Engineer: The binder covers a helix, a loop and the following strand on the THUMP domain of a probable tRNA sulfurtransferase from Halobacterium salinarum.

The target is: GRAADAAADTFGVVSASPAVSVAPDLDAISDALAAAARAHYDGGAFAVDARRAGTHDFDSHDVNRVGGDAVWAAVEDDFQPVVDLDDPDITFFVEVRDAEAFVFLTH

The starting antibody Fv is: VH: QVQLVQSGAEVKKPGASVKVSCKGSGYNFAGYGMHWVRQAPGQRLEWIGEIAPLFNRKKYNQKFKGRVTLTVDISASTAYMELSSLRSEDTAVYYCARLLVDDEHNIWGQGTLVTVSS VL: DVVMTQSPLSLPVTPGEPASISCRSSQSLVNSKGKTFFNWYLQKPGQSPQLLIYGVSNRASGVPDRFSGSGSGTDFTLKISRVEAEDVGVYYCMQFFGGTVTFGQGTKVEIK

Backbone model:
Amino acid sequence: GRAADAAADTFGVVSASPAVSVAPDLDAISDALAAAARAHYDGGAFAVDARRAGTHDFDSHDVNRVGGDAVWAAVEDDFQPVVDLDDPDITFFVEVRDAEAFVFLTH
Amino acid sequence: QVQLVQSGAEVKKPGASVKVSCKGSGYNFAGYGMHWVRQAPGQRLEWIGEIAPLFNRKKYNQKFKGRVTLTVDISASTAYMELSSLRSEDTAVYYCARLLVDDEHNIWGQGTLVTVSS
Amino acid sequence: DVVMTQSPLSLPVTPGEPASISCRSSQSLVNSKGKTFFNWYLQKPGQSPQLLIYGVSNRASGVPDRFSGSGSGTDFTLKISRVEAEDVGVYYCMQFFGGTVTFGQGTKVEIK
């Protein structure tokens, strides 16, 4: 669909998960990241990798930090999460655009 | 080489506070939770709490909630445990540890003896 | 709160003989993916605890193969097939499922 097409265009990834489209704000992005983590995180090291296009009152660093916190919180009772920005086992990607944000992942 | 190196022994009076430091090296300090555990003379190991450095998330053993504060300084790769309103029964060796279920690199600091006496 | 119960609490042994320590948790330590949050530690006299067995049955690097762990979601066993003098110390089981950590009472292994 359009979300999956947008993810492929943005990152050039063929094996990415289907993207989820949400409102372009930190709360909606965090909720989507938490849901993705509950569905797909299987232990190991994770990273959140956000890119921002357009004009918002937050930047990609804000998304990485708030989103990373949301992922950690979503899985900490069932796993021992670890963050590794250089060599993650799973990456949660976020593409923030003017009217929407996309959340997807790769292994 | 992954290491956790703790601050030196402390002698305190009842009612005082103590702050123990734990410097991590040889690994991505910010990415792993840091645990604190103590052992009074002749007693079992007792968990105090955990801090997730990157997100400043903390979990405390209910026994210590209200008296213990866990903090980190990521730029110094150092975790801190502060225990207030000390009592004689707080005399113990205090350990920091990186505890993992699927990683053999469960690492403990060397321990810090805190003695509380009049 | 998860309660971890070890038995025996004291285990005098003769070198060369086997030893067995059990640990029981008050609830399952298995997560949604089948991982069991259970480790064994040895604290030798005057030292920090050291990891022996992680994830129920996996020996940590440098741990001799005379040590083995087994168990289910609530019942766990550490075995030493032939105890050596260097094996003396206090053995602790530990659970860390659900974001809390609990140790057993410890089992003191000593040469008789």
């Amino acid at each position: 669909g359009r979300a999956a097409d947008a993810a492929a265009d943005t990152f050039g990834v063929v094996s990415a998960s289907p993207a989820v489209s949400v409102a372009p704000d930190l709360d909606a992005i965090s909720d989507a990241l938490a849901a993705a983590a509950r569905a797909h995180y299987d232990g190991g090291a994770f990273a959140v990798d956000a890119r921002r296009a357009g004009t918002h009152d937050f930047d990609s660093h804000d998304v990485n930090r708030v989103g990373g916190d949301a992922v950690w919180a979503a899985v900490e009772d069932d796993f021992q999460p670890v963050v590794d920005l250089d060599d993650p086992d799973i990456t949660f990607f976020v593409e923030v655009r003017d009217a929407e944000a996309f959340v997807f992942l790769t292994h | 080489q992954v290491q956790l190196v703790q601050s030196g022994a402390e002698v305190k009076k009842p009612g005082a506070s103590v702050k123990v430091s734990c410097k991590g090296s040889g690994y991505n300090f910010a990415g792993y939770g840091m645990h604190w555990v103590r052992q009074a003379p002749g007693q079992r190991l007792e968990w105090i709490g955990e801090i997730a450095p990157l997100f400043n998330r903390k979990k405390y053993n209910q026994k210590f909630k209200g008296r213990v504060t866990l903090t980190v300084d990521i730029s110094a790769s150092t975790a801190y445990m502060e225990l207030s309103s000390l009592r004689s029964e707080d005399t113990a060796v205090y350990y920091c540890a990186r505890l993992l279920v699927d990683d053999e690199h469960n690492i403990w600091g060397q321990g810090t003896l805190v003695t509380v006496s009049s | 709160d998860v309660v971890m119960t070890q038995s025996p609490l004291s285990l005098p042994v003769t070198p060369g003989e086997p030893a067995s320590i059990s640990c029981r948790s008050s609830q399952s330590l298995v997560n949604s993916k089948g991982k069991t949050f259970f480790n064994w530690y040895l604290q030798k006299p005057g030292q920090s605890p050291q990891l022996l067995i992680y994830g129920v049955s996996n020996r940590a690097s440098g741990v001799p193969d005379r040590f083995s762990g087994s168990g289910s979601g609530t019942d766990f066993t550490l075995k030493i097939s032939r105890v050596e003098a260097e094996d003396v110390g206090v053995y602790y089981c530990m659970q860390f499922f659900g974001g809390t950590v609990t140790f057993g009472q410890g089992t003191k292994v000593e040469i008789k």

Analyst: All structures and outcomes here are computed predictions, untested by experiment. H: and L: mark the binder's heavy and light chains, and target residues have no prefix. Numbering is sequential along each chain. The parent is the best design so far.

Engineer: What does H:Asn28Leu/H:Lys59His/L:Asn31Arg do?

Analyst: Predicted binding is weaker. In CDR-H2, H:Lys59 forms salt bridges with Glu76 and Asp77, whereas histidine only hydrogen-bonds to Glu76. The two asparagines' hydrogen bonds to the Val83 and Asp78 backbones give way to simple packing. Any of these losses could contribute.

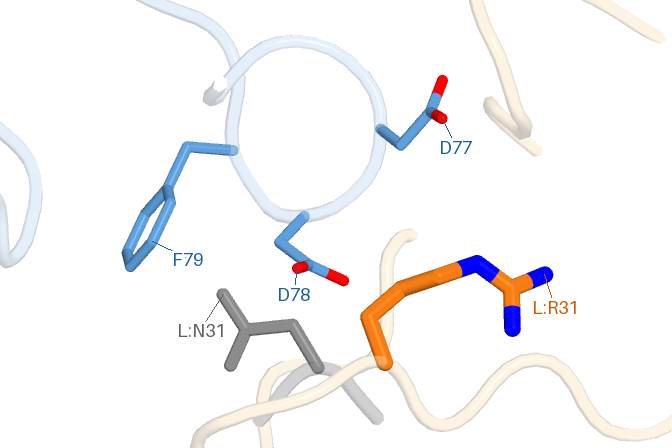
L:Asn31Arg, with the old side chain gray, the new one orange, and target residues Asp77, Asp78 and Phe79 blue. Throughout, dashed lines are the polar contacts of just the one model drawn; a bond that most other predictions lack is treated as absent in the text.

Engineer: And H:Gly31Val/H:Phe55Lys/L:Gly98Tyr?

Analyst: This mutant has far weaker predicted binding and cannot be placed reliably. In the parent, H:Gly31 bonds backbone to backbone with Val83, H:Phe55 nestles among Phe46, Gly68, Asp69, Trp72 and Val83, and L:Gly98 grazes Asp77. Lysine probably suits that largely nonpolar patch poorly, though either glycine replacement could also hurt.

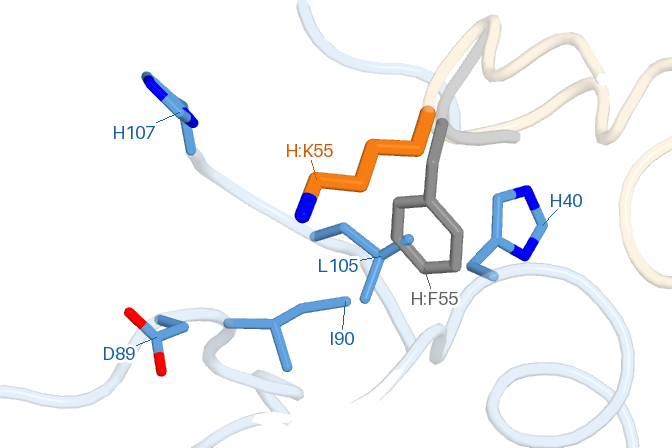
H:Phe55Lys with target His40, Asp89 and Ile90, the old binder overlaid on the new pose.

Engineer: What about H:Asn28Ser/H:Leu100Glu/L:Phe38Leu?

Analyst: Binding is predicted to be weaker. In CDR-H3, a leucine that brushes Gln80 becomes a carboxylate near Asp84, suggesting repulsion. H:Ser28 loses the bond to Val83, and the binder shifts, detaching H:Gly31 and H:Leu54 from Val83 too. Neither residue at L:38 makes a lasting contact.

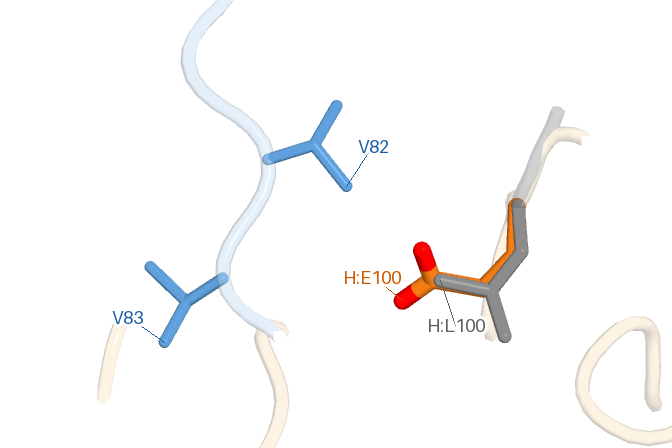
H:Leu100Glu with target Val82 and Val83, the old binder overlaid on the new pose.

Engineer: How does H:Lys59Arg/L:Asn31Lys/L:Gly98Arg fare?

Analyst: Predicted binding is stronger, so this becomes the parent. In CDR-L1, L:Lys31 replaces a hydrogen bond to Asp78 with a salt bridge, although L:Ser32 lets go of that residue. L:Arg98 gains a backbone bond with Asp77. H:Arg59 still pairs with Asp77 but trades its Glu76 salt bridge for a bond to that backbone. Extra positive charge plausibly suits this acidic stretch, but no single edit can take the credit.

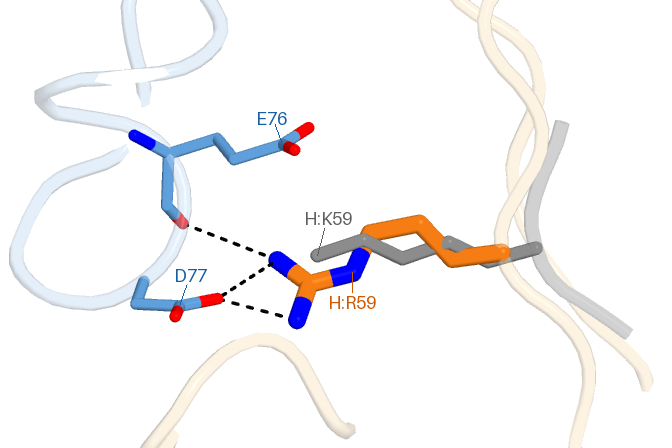
H:Lys59Arg beside target Glu76 and Asp77.

Engineer: What happens with H:Phe55Gly/H:Arg57Lys/H:Leu100Ile?

Analyst: Modelled binding is far weaker, with no dependable placement. Glycine removes the ring lying against Trp72 and Val83, a likely cause. However, the edits also replace H:Arg57, which bridges Asp69 and Glu76, and H:Leu100, which rests on Val82.

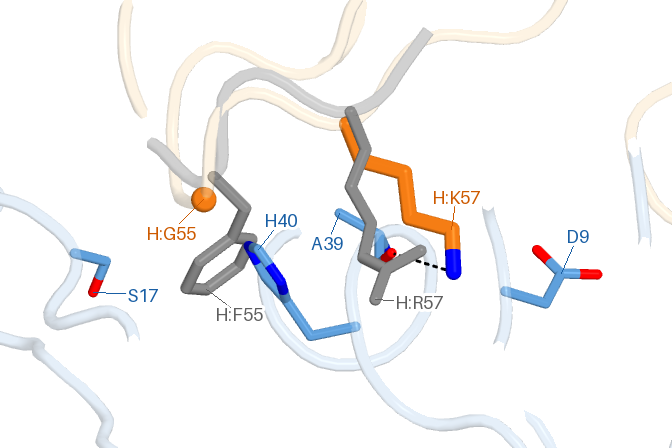
H:Phe55Gly/H:Arg57Lys with target Asp9, Ser17, Ala39 and His40, the old binder overlaid on the new pose.

Engineer: And H:Arg59Lys/L:Lys31Asp/L:Arg98Gln?

Analyst: The prediction is much weaker binding. L:Asp31 puts a negative charge beside Asp78, where lysine makes a salt bridge. Repulsion is the likeliest explanation, since H:Lys59 pairs with Glu76 and Asp77, and L:Gln98 keeps the backbone bond to Asp77.

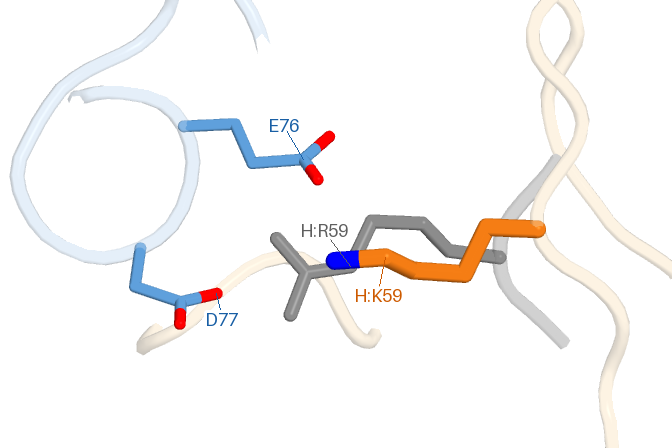
H:Arg59Lys beside target Glu76 and Asp77.

Engineer: What of H:Arg59Lys/L:Arg98Gly/L:Thr100Leu?

Analyst: Predicted binding is about the same, and the parent stays. H:Lys59 keeps arginine's contacts and adds a Glu76 salt bridge. Glycine at L:98 still bonds to the Asp77 backbone, suggesting that the arginine side chain is dispensable. L:100 has no stable contact either way.

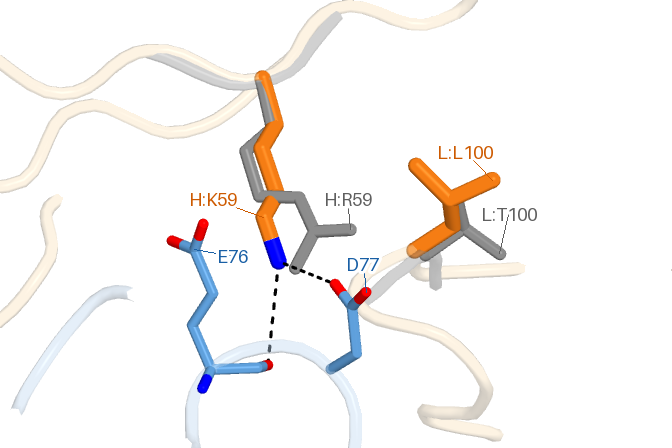
H:Arg59Lys/L:Thr100Leu with target Glu76 and Asp77.

Engineer: How about H:Gly31Ser/L:Phe96Arg/L:Gly99Lys?

Analyst: Far weaker binding is predicted. In CDR-L3, L:Phe96 lies against Phe79 and Gln80, while arginine only skims Glu76 and Gln80. L:Lys99 swaps a backbone bond with Asp77 for a salt bridge, and L:Arg98 loses its own bond there. H:Ser31 adds a hydrogen bond to Val83. The new polar contacts apparently cannot repay the lost packing and backbone pairing.

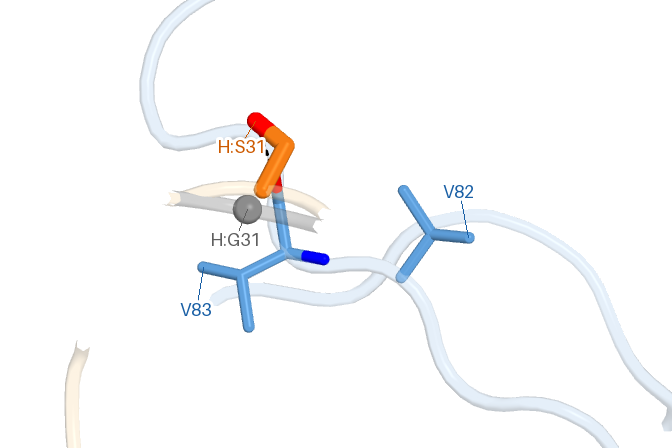
H:Gly31Ser beside target Val82 and Val83.

Engineer: What does H:Phe55His/L:Lys33Tyr/L:Arg98Asn give?

Analyst: Much weaker predicted binding. H:His55 still touches Trp72 and bonds to Asp69, but it loses Val83, and H:Arg57 loses its Asp69 salt bridge. L:Tyr33 exchanges a salt bridge with Asp42 for contacts with Asp78 and Phe79, while L:Asn98 keeps the backbone bond. A smaller, polar ring may serve poorly at H:55, though the lost charge pairs could matter too.

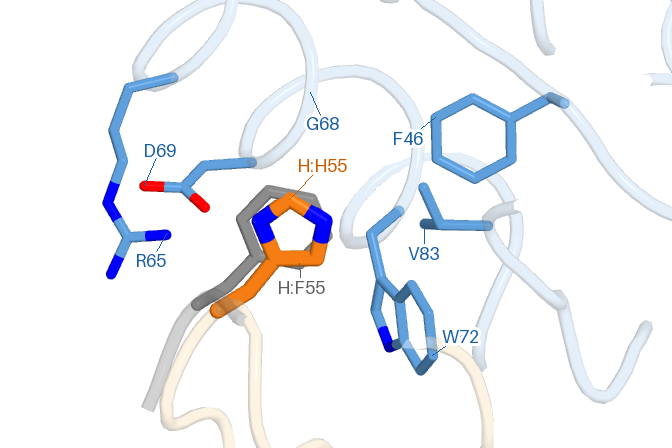
H:Phe55His among target Gly68, Asp69, Trp72 and Val83.

Engineer: And H:Leu54Phe/H:Arg57His/L:Lys31Asn?

Analyst: Predicted binding weakens. H:His57 hydrogen-bonds to Glu76 in place of arginine's salt bridges with Asp69 and Glu76, and L:Asn31 gives up the one with Asp78. H:Phe54 reaches Leu85 as well as Val83, seemingly too little compensation.

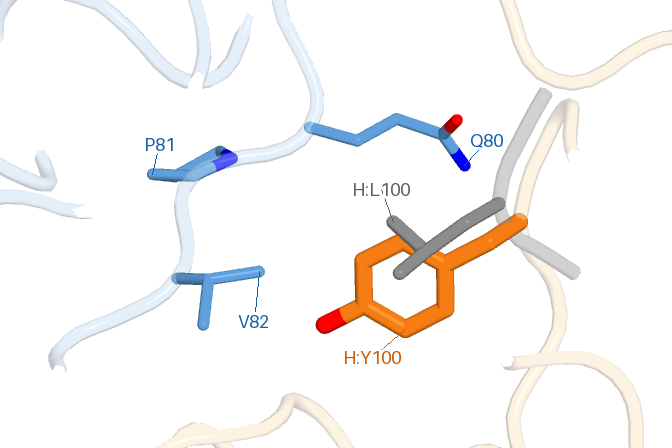
H:Leu100Tyr beside target Gln80, Pro81 and Val82.

Engineer: I have skipped a mutant that comes just before that one, on the same parent. What does H:Leu100Tyr/L:Lys31Thr/L:Lys35Gln do?

Analyst: Predicted binding is essentially unchanged, so the parent stays. H:Tyr100 keeps leucine's contact with Val82 and adds Gln80. L:Thr31 loses the Asp78 salt bridge, and L:Gln35 leaves Phe79. Gains and losses may cancel, so a positive charge at L:31 does not look essential.

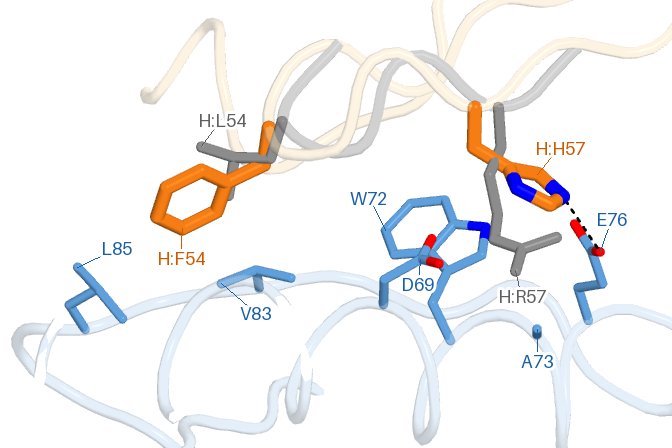
H:Leu54Phe/H:Arg57His with target Asp69, Glu76, Val83 and Leu85.

Engineer: What about L:Phe37Tyr/L:Arg98Gly/L:Val101Tyr?

Analyst: Predicted binding is slightly stronger, making this the parent. L:Tyr101 hydrogen-bonds to Gln80, where valine makes no lasting contact. That may offset looser contacts elsewhere: L:Tyr37 gives up close packing with Phe79 and Gln80, and L:Gly98 merely brushes Asp77.

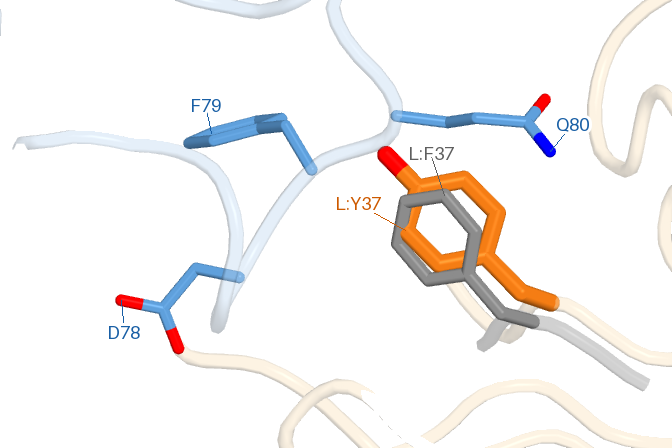
L:Phe37Tyr beside target Asp78, Phe79 and Gln80.

Engineer: How does H:Ala52Met/H:Asn56Gly/H:Arg59Lys fare?

Analyst: Modelled binding holds level, and the edits are not kept. H:Met52 adds Val83 to alanine's contact with Trp72, while H:56 stays off the target. H:Lys59 gains a Glu76 salt bridge as H:Arg57 loses one, perhaps an even trade.

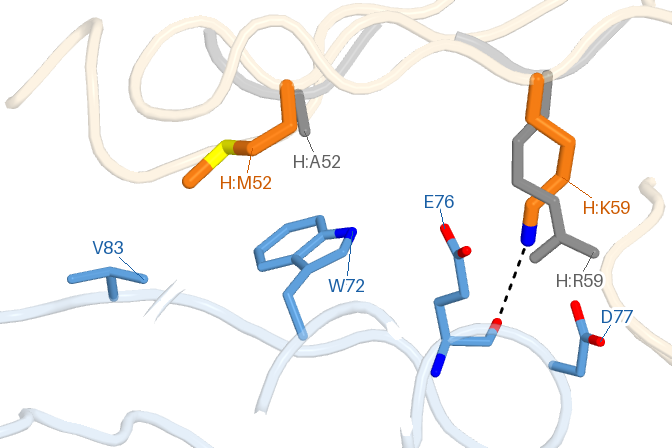
H:Ala52Met/H:Arg59Lys with target Trp72, Glu76, Asp77 and Val83.

Engineer: And H:Tyr32Ser/H:Arg59Lys/L:Lys31Asn?

Analyst: Binding is expected to be far weaker. Serine loses the tyrosine's packing against Val82, and the binder shifts, pulling H:Asn28, H:Gly31 and H:Leu54 off Val83. H:Lys59 pairs with Glu76 instead of Asp77, while L:Asn31 still bonds to the Asp78 backbone. The ring may be what holds CDR-H1 on the strand.

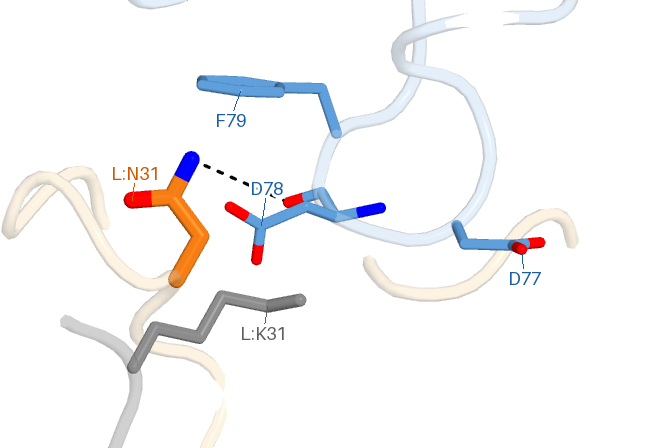
L:Lys31Asn beside target Asp77, Asp78 and Phe79.

Engineer: What happens with H:Lys58Thr/H:Arg59Lys/H:Val101Ala?

Analyst: Predicted binding is stronger, and this becomes the parent. H:Ala101 keeps the backbone bond to Gln80 but sheds valine's packing, H:Lys59 holds Glu76 without the Asp77 salt bridge, and H:58 stays clear of the target. Elsewhere, L:Tyr37 settles against Phe79 and Gln80, and L:Phe96 against Asp77, while H:Asn28 releases Val83. The edited residues' own contacts do not explain the gain.

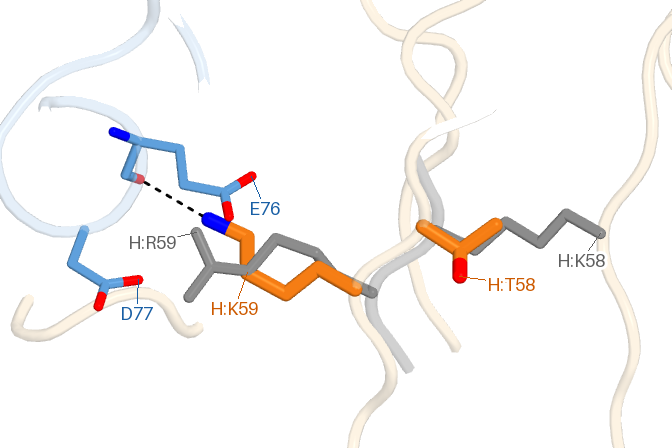
H:Lys58Thr/H:Arg59Lys with target Glu76 and Asp77.

Engineer: Which design is best overall?

Analyst: That mutant, whose predicted binding is far stronger than the starting design's. Its net edits are H:Lys58Thr/H:Val101Ala/L:Asn31Lys/L:Phe37Tyr/L:Val101Tyr, and its interface is modelled with confidence.

Its sequence is: VH: QVQLVQSGAEVKKPGASVKVSCKGSGYNFAGYGMHWVRQAPGQRLEWIGEIAPLFNRTKYNQKFKGRVTLTVDISASTAYMELSSLRSEDTAVYYCARLLADDEHNIWGQGTLVTVSS VL: DVVMTQSPLSLPVTPGEPASISCRSSQSLVKSKGKTYFNWYLQKPGQSPQLLIYGVSNRASGVPDRFSGSGSGTDFTLKISRVEAEDVGVYYCMQFFGGTYTFGQGTKVEIK

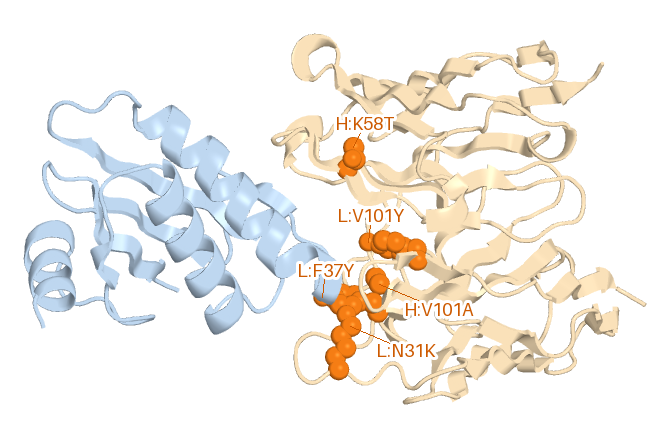
The final complex, with the target pale blue, the binder pale orange, and side chains that differ from the start as orange spheres.

Engineer: So what does this target want from a binder?

Analyst: The edits come in groups, so each position's role is inferred. The predictions favor phenylalanine at H:55 against Trp72 and Val83, tyrosine at H:32 on Val82, and phenylalanine at L:96 on Phe79 and Gln80. Along the acidic stretch, they favor arginine at H:57, lysine or arginine at H:59, and lysine at L:31, where threonine can be tolerated. Backbone bonds from H:Gly31, H:Ala101 and L:Gly99 complete the interface, with L:Tyr101 bonding to Gln80. They disfavor acids at L:31 or H:100, and small, polar or charged replacements for the three aromatic anchors.